Student: The target is cell division control protein 24 from Saccharomyces cerevisiae.

Target sequence: GPLGSILFRISYNNNSNNTSSSEIFTLLVEKVWNFDDLIMAINSKISNTHNNNISPITKIKYQDEDGDFVVLGSDEDWNVAKEMLAENNEKFLNIRLY

Starting antibody Fv, numbered sequentially along each chain: VH: QVQLQHSGGGLEQPGGSLRISCAASGFNFAIAFMSWVRQAPGKGLQWVSTIYVADGRTHYADSVRGRFTVSRDTSKNMVYLQMNSLRVEDTALYYCVKQESGTLFWGQGTLVTVSS VL: DIQMTQSPATLSVSPGETVTLSCRASQSVSRMVAWYRHKAGQAPMILVSGYPNWVSGAPARFSGSGYGTEFTLTITSLQSEDFAVYYCLQGYSSPRTFGQGTKVEVK

In silico complex, binder last:
């Protein structure tokens, strides 16, 4: 959009028994969206690609500059993530769904 | 074709309790953010509460926190607003709304009147 | 909570006129503002939103503008259904909040 977008590179893990499988998909989100908007957009994308087999998301994390995954659970967390991306001149964010 | 059907409402005394309900259809309720918005006579629209249906997390306006409880029943596609310790200033038309990016989908509203 | 302040409180105008309504936010909300028309006995109707951008109104006689803390709704060629109360809503921060409304009434 005209206020700028961020590409979410989203992985989730449905492996509970040491069988590893990670599905990666992308979602273009708007910087102006609040946290509720992010949740709604991610849920919609999941529903379109994995219909009926994926529980609605309740927790997401993003990868910070150090490679650690930190909780994205509020408008404040989202603002911090956006500030990090701006400082690093980056337009993508690695997201892990739980 | 979002549909939000209200039920409940009516007259209650100050200090009393009332529950209003909203039946939802035409969208995936289990992942929705649902809200209550009210309008007192002669006043503007006021956000009251929001619930994320998936995990039940809630937010409340300061004026109702501790007195009102928003809840849902995912199996029935229902949102509820339990209103306790009612005050005259809670008199309003209460709208059930579905959140969307940049906008809201509205029900027709139900009237709650609090008077002696 | 972010406070939205509308002006004027009441506007008396004739059909066919062009009017501009104002809304101020207590802190920046970027352009996450939507304008609603509310007629008694009906649910509020969305007119125009800053998301994804301000260029579209429905109907087209409604246009919005603004960024940050100052926002406007312009209504050209007022129709009979436009004599109603108008609200701005910020969707930038929870809880979403409304202005107190501007009543547009026939002169």
């Amino acid at each position: 959009g005209p206020l700028g977008s961020i590409l979410f590179r989203i992985s989730y893990n449905n492996n509970s028994n040491n069988t590893s499988s990670s599905e990666i998909f992308t979602l273009l989100v708007e910087k102006v969206w609040n946290f509720d908007d992010l949740i709604m957009a991610i849920n919609s994308k999941i529903s379109n690609t994995h219909n009926n087999n994926i529980s609605p998301i309740t927790k997401i994390k993003y990868q910070d500059e150090d490679g650690d995954f930190v909780v994205l659970g509020s408008d404040e967390d989202w603002n911090v993530a956006k500030e990090m991306l701006a400082e690093n001149n980056e337009k993508f964010l690695n997201i892990r769904l739980y | 074709q979002v549909q939000l059907q209200h039920s409940g409402g009516g007259l209650e005394q100050p200090g009393g309790s009332l529950r209003i309900s909203c039946a939802a259809s035409g969208f995936n309720f289990a992942i929705a953010f649902m809200s209550w918005v009210r309008q007192a006579p002669g006043k503007g629209l006021q956000w009251v509460s929001t619930i994320y249906v998936a995990d039940g997390r809630t937010h409340y306006a300061d004026s109702v926190r501790g007195r009102f409880t928003v809840s849902r029943d995912t199996s029935k596609n229902m949102v509820y607003l339990q209103m306790n310790s009612l005050r005259v200033e809670d008199t309003a038309l209460y709208y059930c709304v579905k959140q969307e990016s940049g906008t809201l989908f509205w029900g027709q509203g139900t009237l709650v009147t609090v008077s002696s | 909570d972010i406070q939205m302040t509308q002006s004027p409180a009441t506007l008396s105008v004739s059909p066919g006129e062009t009017v501009t309504l104002s809304c101020r936010a207590s802190q920046s909300v970027s352009r996450m503002v939507a304008w609603y028309r509310h007629k008694a006995g009906q649910a509020p109707m969305i007119l125009v939103s800053g998301y994804p951008n301000w260029v579209s109104g429905a109907p087209a006689r409604f246009s919005g503008s603004g960024y940050g803390t100052e926002f406007t709704l312009t209504i050209t060629s007022l129709q009979s259904e436009d004599f109603a109360v108008y609200y701005c809503l910020q969707g930038y921060s929870s809880p979403r909040t409304f202005g107190q409304g501007t009543k547009v009434e026939v002169k």

Tutor: All the structures here come from modelling, and the effects on binding are predicted from them rather than measured.

Student: VL Ser94, in CDR-L3, only grazes target Asp36 and Asp75. Which direction does predicted binding move with Ser94 to Asn?

Tutor: Upward, and this variant becomes the reference. Asn94 forms a hydrogen bond to target Asp36. Its amide extends farther than the serine hydroxyl, which probably brings a donor within reach of the carboxylate.

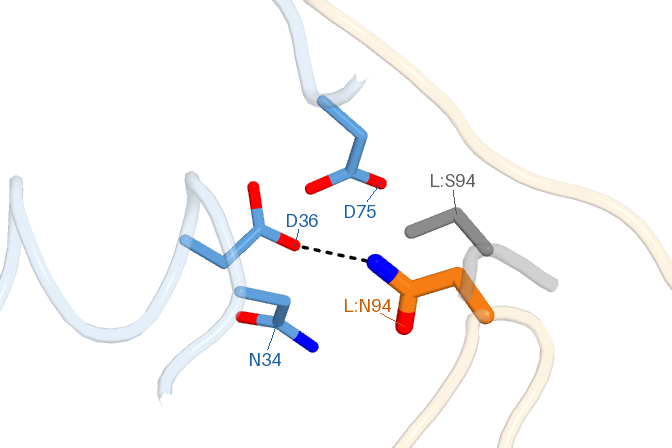
VL Ser94 to Asn, with the old side chain gray, the new one orange, and target Asn34, Asp36 and Asp75 blue. Dashes in these pictures mark polar contacts in a single prediction; the discussion ignores those that don't recur across predictions.

Student: VH Gln99, in CDR-H3, rests against target Met40. Is the Gln99 to Arg variant predicted to bind worse than the reference?

Tutor: Yes, worse, so Gln99 stays. Arginine trades the Met40 contact for a salt bridge with target Asp36. VL Tyr51 gains contact with target Asp37, but VH His59 loses its hydrogen bond to Asp36. The new charge pair may displace more than it adds.

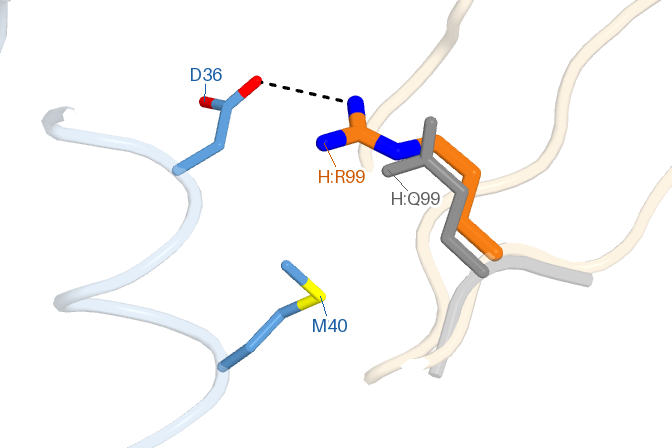
VH Gln99 to Arg, with target Asp36 and Met40.

Student: VH Ala30, in CDR-H1, just brushes target Pro56. Should I expect Ala30 to Gly to boost binding?

Tutor: No, expect little change, and the reference stands. Glycine brushes the same proline, and framework VL Tyr67 picks up contact with target Leu3. The alanine methyl seems to contribute little.

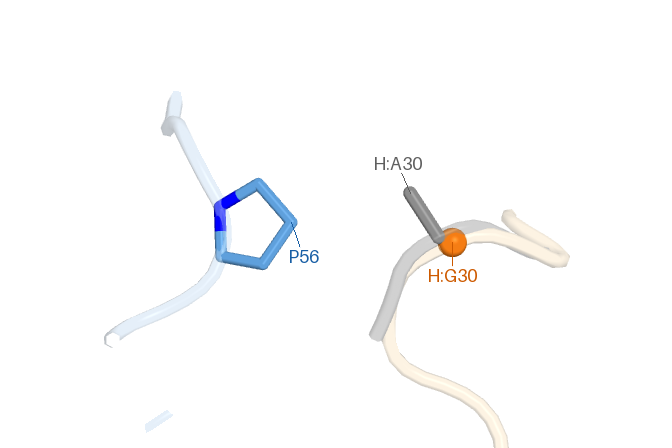
VH Ala30 to Gly, beside target Pro56.

Student: VL Arg31, in CDR-L1, makes only glancing contact with target Gly1 and Glu30. Is the Arg31 to Ile variant a stronger or weaker binder in the predictions?

Tutor: Stronger, and it becomes the reference. Ile31 settles against target Pro2, as does VL Tyr67. A nonpolar side chain plausibly suits the proline ring better than an arginine whose charge has no firm partner.

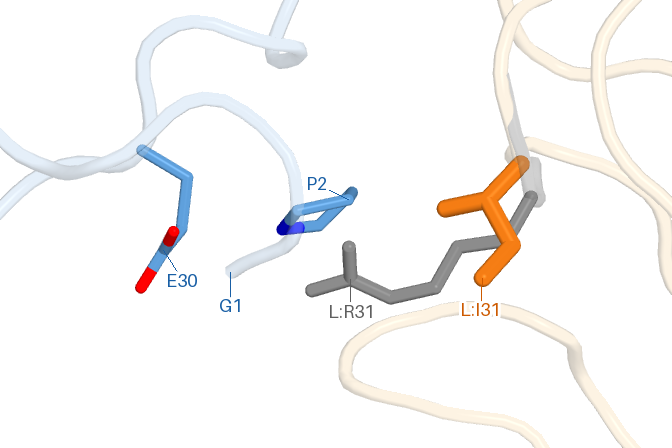
VL Arg31 to Ile, with target Gly1, Pro2 and Glu30.

Student: VL Asn94 hydrogen-bonds to target Asp36. Does the Asn94 to Thr variant outperform the reference in modelled binding?

Tutor: No, it underperforms, and Asn94 stays. Threonine bonds to target Asp75 instead, through both backbone and side chain. New contacts form from VH Arg57, VL Ile31 and VL Tyr51 to target Thr58, Leu3 and Trp33, respectively. However, target Asp36 also loses its salt bridge with VH Arg57 and its bond with VH His59, while VH Gln99 leaves target Met40. Stripping Asp36 of these partners probably outweighs the gains.

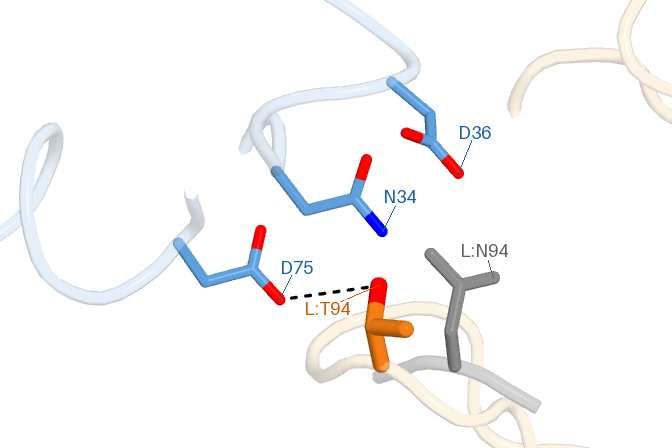
VL Asn94 to Thr, with target Asn34, Asp36 and Asp75.

Student: VH Asp55, in CDR-H2, lies against target Thr58. Is Asp55 to Asn likely to harm binding?

Tutor: No, it is predicted to help, and Asn55 joins the reference. It keeps the packing and adds a hydrogen bond to the backbone of target Thr58. Asparagine is about the size of aspartate, but is neutral and can donate to a backbone carbonyl, which may explain the gain.

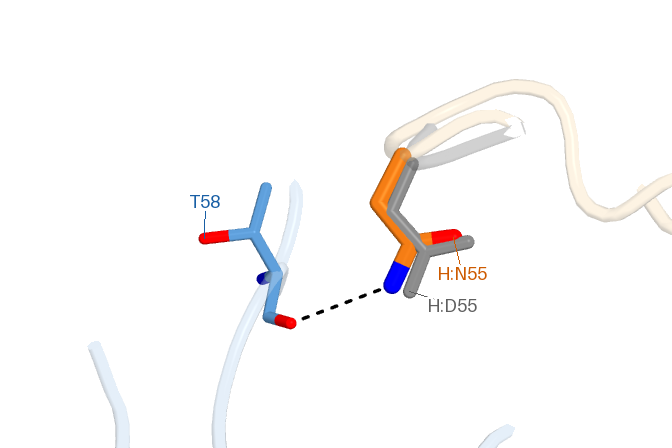
VH Asp55 to Asn, beside target Thr58.

Student: VH Ser101, in CDR-H3, has no consistent contact with the target in this reference. Which way does predicted binding move with Ser101 to Glu?

Tutor: It stays about flat, so serine remains. Glutamate only skims target Met40, Ala41 and Ser44, none of which offers a positive charge to pair with it.

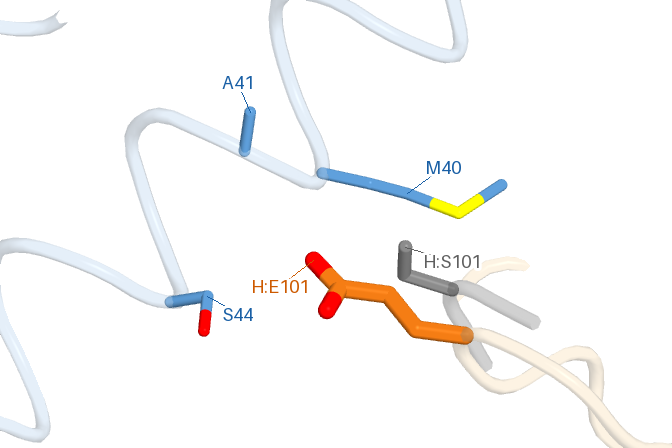
VH Ser101 to Glu, with target Met40, Ala41 and Ser44.

Student: The backbone of VL Gly91, in CDR-L3, hydrogen-bonds to target Asn34. Is the Gly91 to Phe variant worse at binding than the reference?

Tutor: No, they are predicted to be comparable, and glycine stays. Phe91 lacks that bond and sits only loosely near target Asn34 and Asp37. The contacts do not explain why the loss is tolerated.

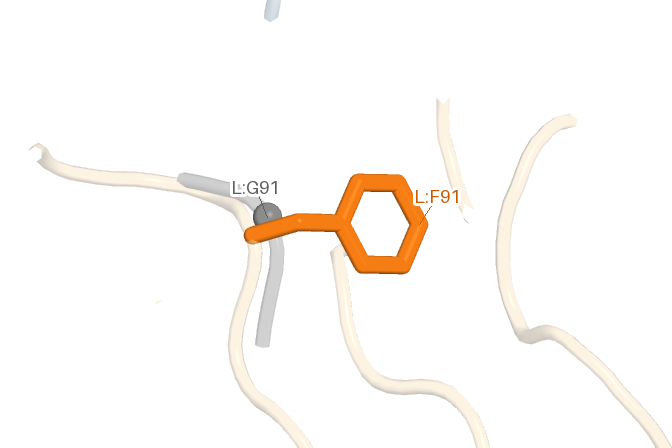
VL Gly91 to Phe, with no target residue near enough to be drawn.

Student: VL Ile31 sits against target Pro2. Should I expect Ile31 to Met to boost binding?

Tutor: No, expect no real change, and Ile31 is retained. Methionine covers the same proline, suggesting that a flexible, unbranched nonpolar chain serves about as well.

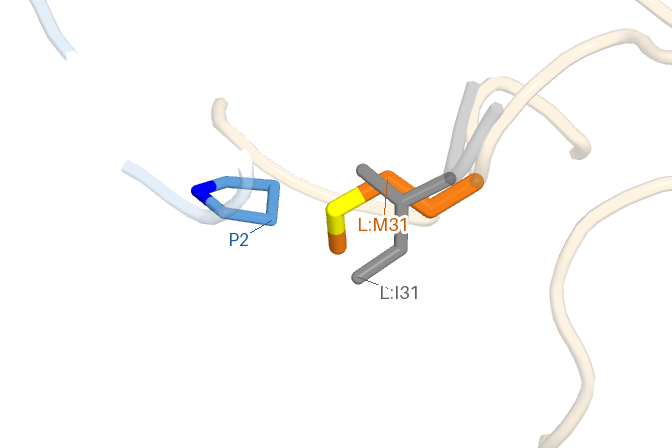
VL Ile31 to Met, beside target Pro2.

Student: At that same contact with target Pro2, does VL Ile31 to Leu give a stronger or weaker binder?

Tutor: Neither, its computed binding is on par with the reference, which keeps isoleucine. Leucine also leans on Pro2. Nonpolar character appears to matter more here than exact shape.

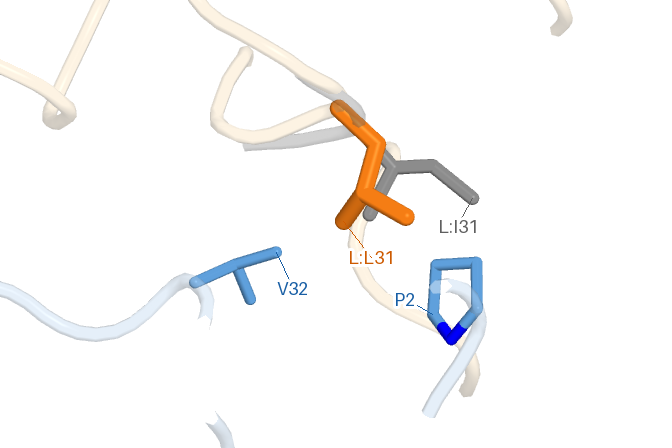
VL Ile31 to Leu, with target Pro2 and Val32.

Student: VH Phe33, in CDR-H1, nestles against target Asp36, Ile39 and Met40. Does the Phe33 to Glu variant outperform the reference at binding?

Tutor: No, it is predicted to underperform by a wide margin, so Phe33 stays. The variant cannot be placed reliably on the target, leaving its contacts unknown. Likely causes are the loss of an aromatic ring over Ile39 and Met40 and a new negative charge beside Asp36.

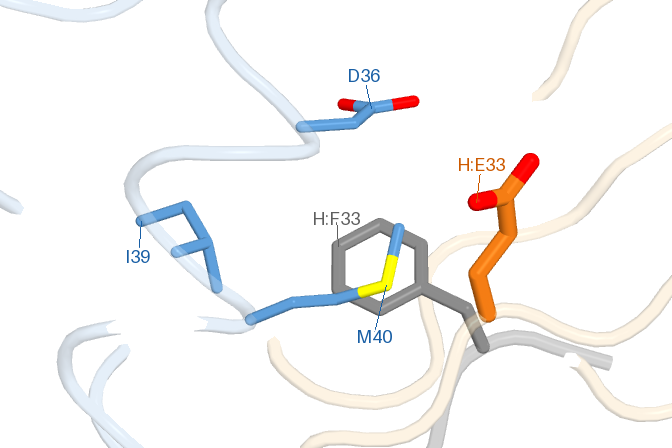
VH Phe33 to Glu, laid onto the reference pose, with target Asp36, Ile39 and Met40.

Student: VH His59, in CDR-H2, hydrogen-bonds to target Asp36. Is His59 to Tyr likely to harm binding?

Tutor: Yes, harm is predicted, and histidine remains. Tyrosine still bonds to Asp36 and also presses against it, but the backbone of VL Tyr92 loses its hydrogen bond to target Asn34. The larger ring may disturb the fit of the neighbouring CDR-L3.

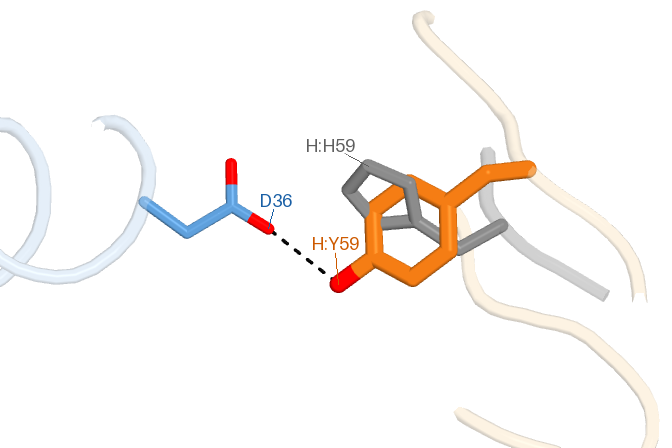
VH His59 to Tyr, beside target Asp36.

Student: Returning to VL Asn94 and its bond with target Asp36, which direction does modelled binding move with Asn94 to Lys?

Tutor: Downward, so the reference is unchanged. Despite its positive charge, lysine hardly engages target Asp36 or Asn34. The bonds from VH His59 to Asp36 and VL Tyr92 to Asn34 disappear, as does the packing of VL Tyr51 against target Trp33. The long side chain seems to unsettle the surrounding interface.

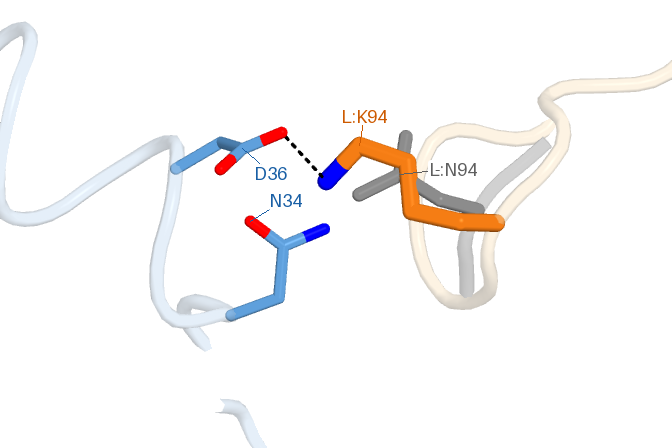
VL Asn94 to Lys, with target Asn34 and Asp36.

Student: VL Asn94 to Arg replaces that same partner of target Asp36. Is this variant worse at binding than the reference?

Tutor: Yes, it is predicted to be worse, and Asn94 stays. Arginine makes salt bridges with target Asp36 and Asp75, but VH His59 loses its bond to Asp36, and VH Asn55 loses its bond and packing with target Thr58. Threonine, lysine and arginine all cost the His59 bond, so asparagine's advantage may be that it reaches Asp36 while leaving room to share it.

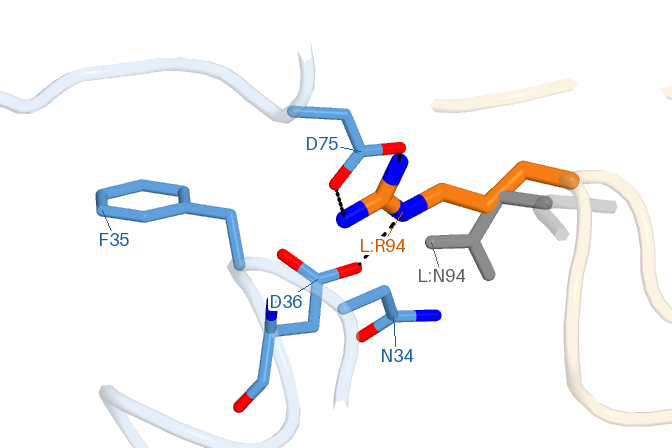
VL Asn94 to Arg, with target Asn34, Phe35, Asp36 and Asp75.

Student: VL Ser30, in CDR-L1, lightly touches target Pro2 and Val32. Should I expect Ser30 to Ala to boost binding?

Tutor: No, expect about the same, and serine is kept. Alanine retains only a faint contact with Val32, so the hydroxyl appears to do little at this edge of the interface.

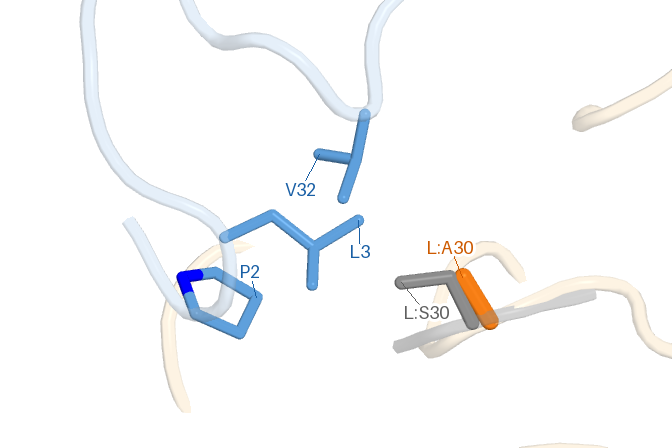
VL Ser30 to Ala, with target Pro2, Leu3 and Val32.

Student: VH Tyr52, in CDR-H2, lies against target Ile39 and hydrogen-bonds to target Asn43 and the Ile57 backbone. Is the Tyr52 to Gln variant a stronger or weaker binder?

Tutor: Far weaker in the predictions, so tyrosine stays. Glutamine scarcely reaches Ile39 and makes neither bond. VH Asn55 also loses its hold on target Thr58, and VL Gly91 its backbone bond to target Asn34. A flexible amide apparently cannot replace the ring's surface and reach.

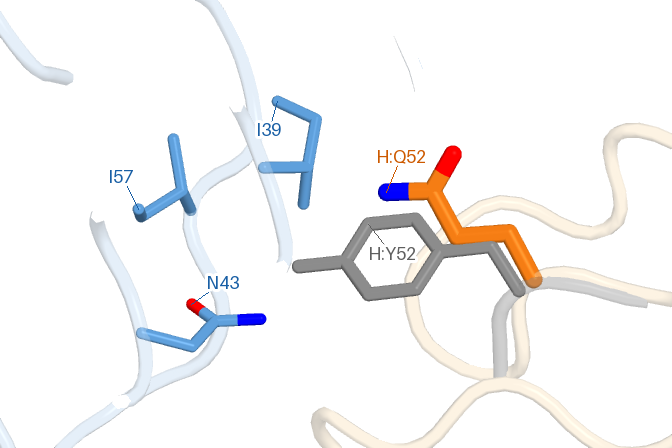
VH Tyr52 to Gln, with target Ile39, Asn43 and Ile57.

Student: VH Tyr52 to Phe keeps the ring that meets target Ile39, without the hydroxyl that bonds to target Asn43 and Ile57. Does this variant outperform the reference at binding?

Tutor: No, it is predicted to do far worse, and Tyr52 remains. No dependable bound arrangement emerges, so its contacts cannot be read. Taken with the glutamine result, this suggests that the site needs the hydroxyl, with the ring holding it in place.

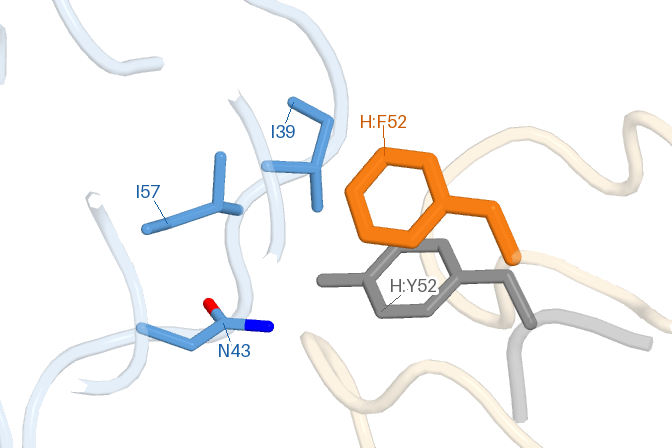
VH Tyr52 to Phe, with target Ile39, Asn43 and Ile57.

Student: Which design comes out best overall?

Tutor: The one carrying VL Ser94 to Asn, VL Arg31 to Ile and VH Asp55 to Asn. Its predicted binding is far better than that of the starting design, and its interface is modelled with confidence.

Final sequence: VH: QVQLQHSGGGLEQPGGSLRISCAASGFNFAIAFMSWVRQAPGKGLQWVSTIYVANGRTHYADSVRGRFTVSRDTSKNMVYLQMNSLRVEDTALYYCVKQESGTLFWGQGTLVTVSS VL: DIQMTQSPATLSVSPGETVTLSCRASQSVSIMVAWYRHKAGQAPMILVSGYPNWVSGAPARFSGSGYGTEFTLTITSLQSEDFAVYYCLQGYSNPRTFGQGTKVEVK

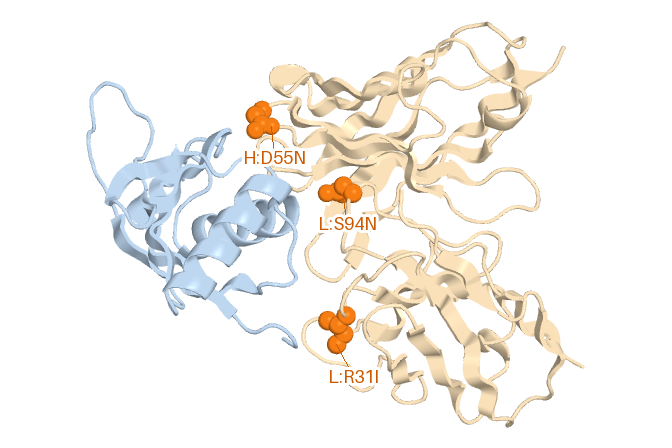
The whole final complex, with the target pale blue, the binder pale orange, and side chains that differ from the start as orange spheres.

Student: What does this target want from a binder?

Tutor: The predictions most strongly favor keeping two aromatics: VH Phe33 over target Asp36, Ile39 and Met40, and VH Tyr52 bonding to target Asn43 and the Ile57 backbone. Around them, they favor modestly sized polar side chains, with VL Asn94 and VH His59 sharing target Asp36, and VH Asn55 meeting the backbone of target Thr58. At VL position 31, isoleucine, leucine and methionine all suit target Pro2.

The modelled interface also rests on VH Ile31 against target Asn43 and Pro56, VH Gln99 against target Met40, VL Met32 and Tyr51 around target Trp33, and the CDR-L3 backbone at target Asn34. The substitutions tried at VH positions 30 and 101 and VL positions 30 and 91 make little difference.

The predictions argue against putting an acid at VH position 33, removing the VH Tyr52 hydroxyl, or crowding target Asp36 with a larger ring or a long positive side chain. At that aspartate, they favor preserving the shared hydrogen bonds over adding a salt bridge.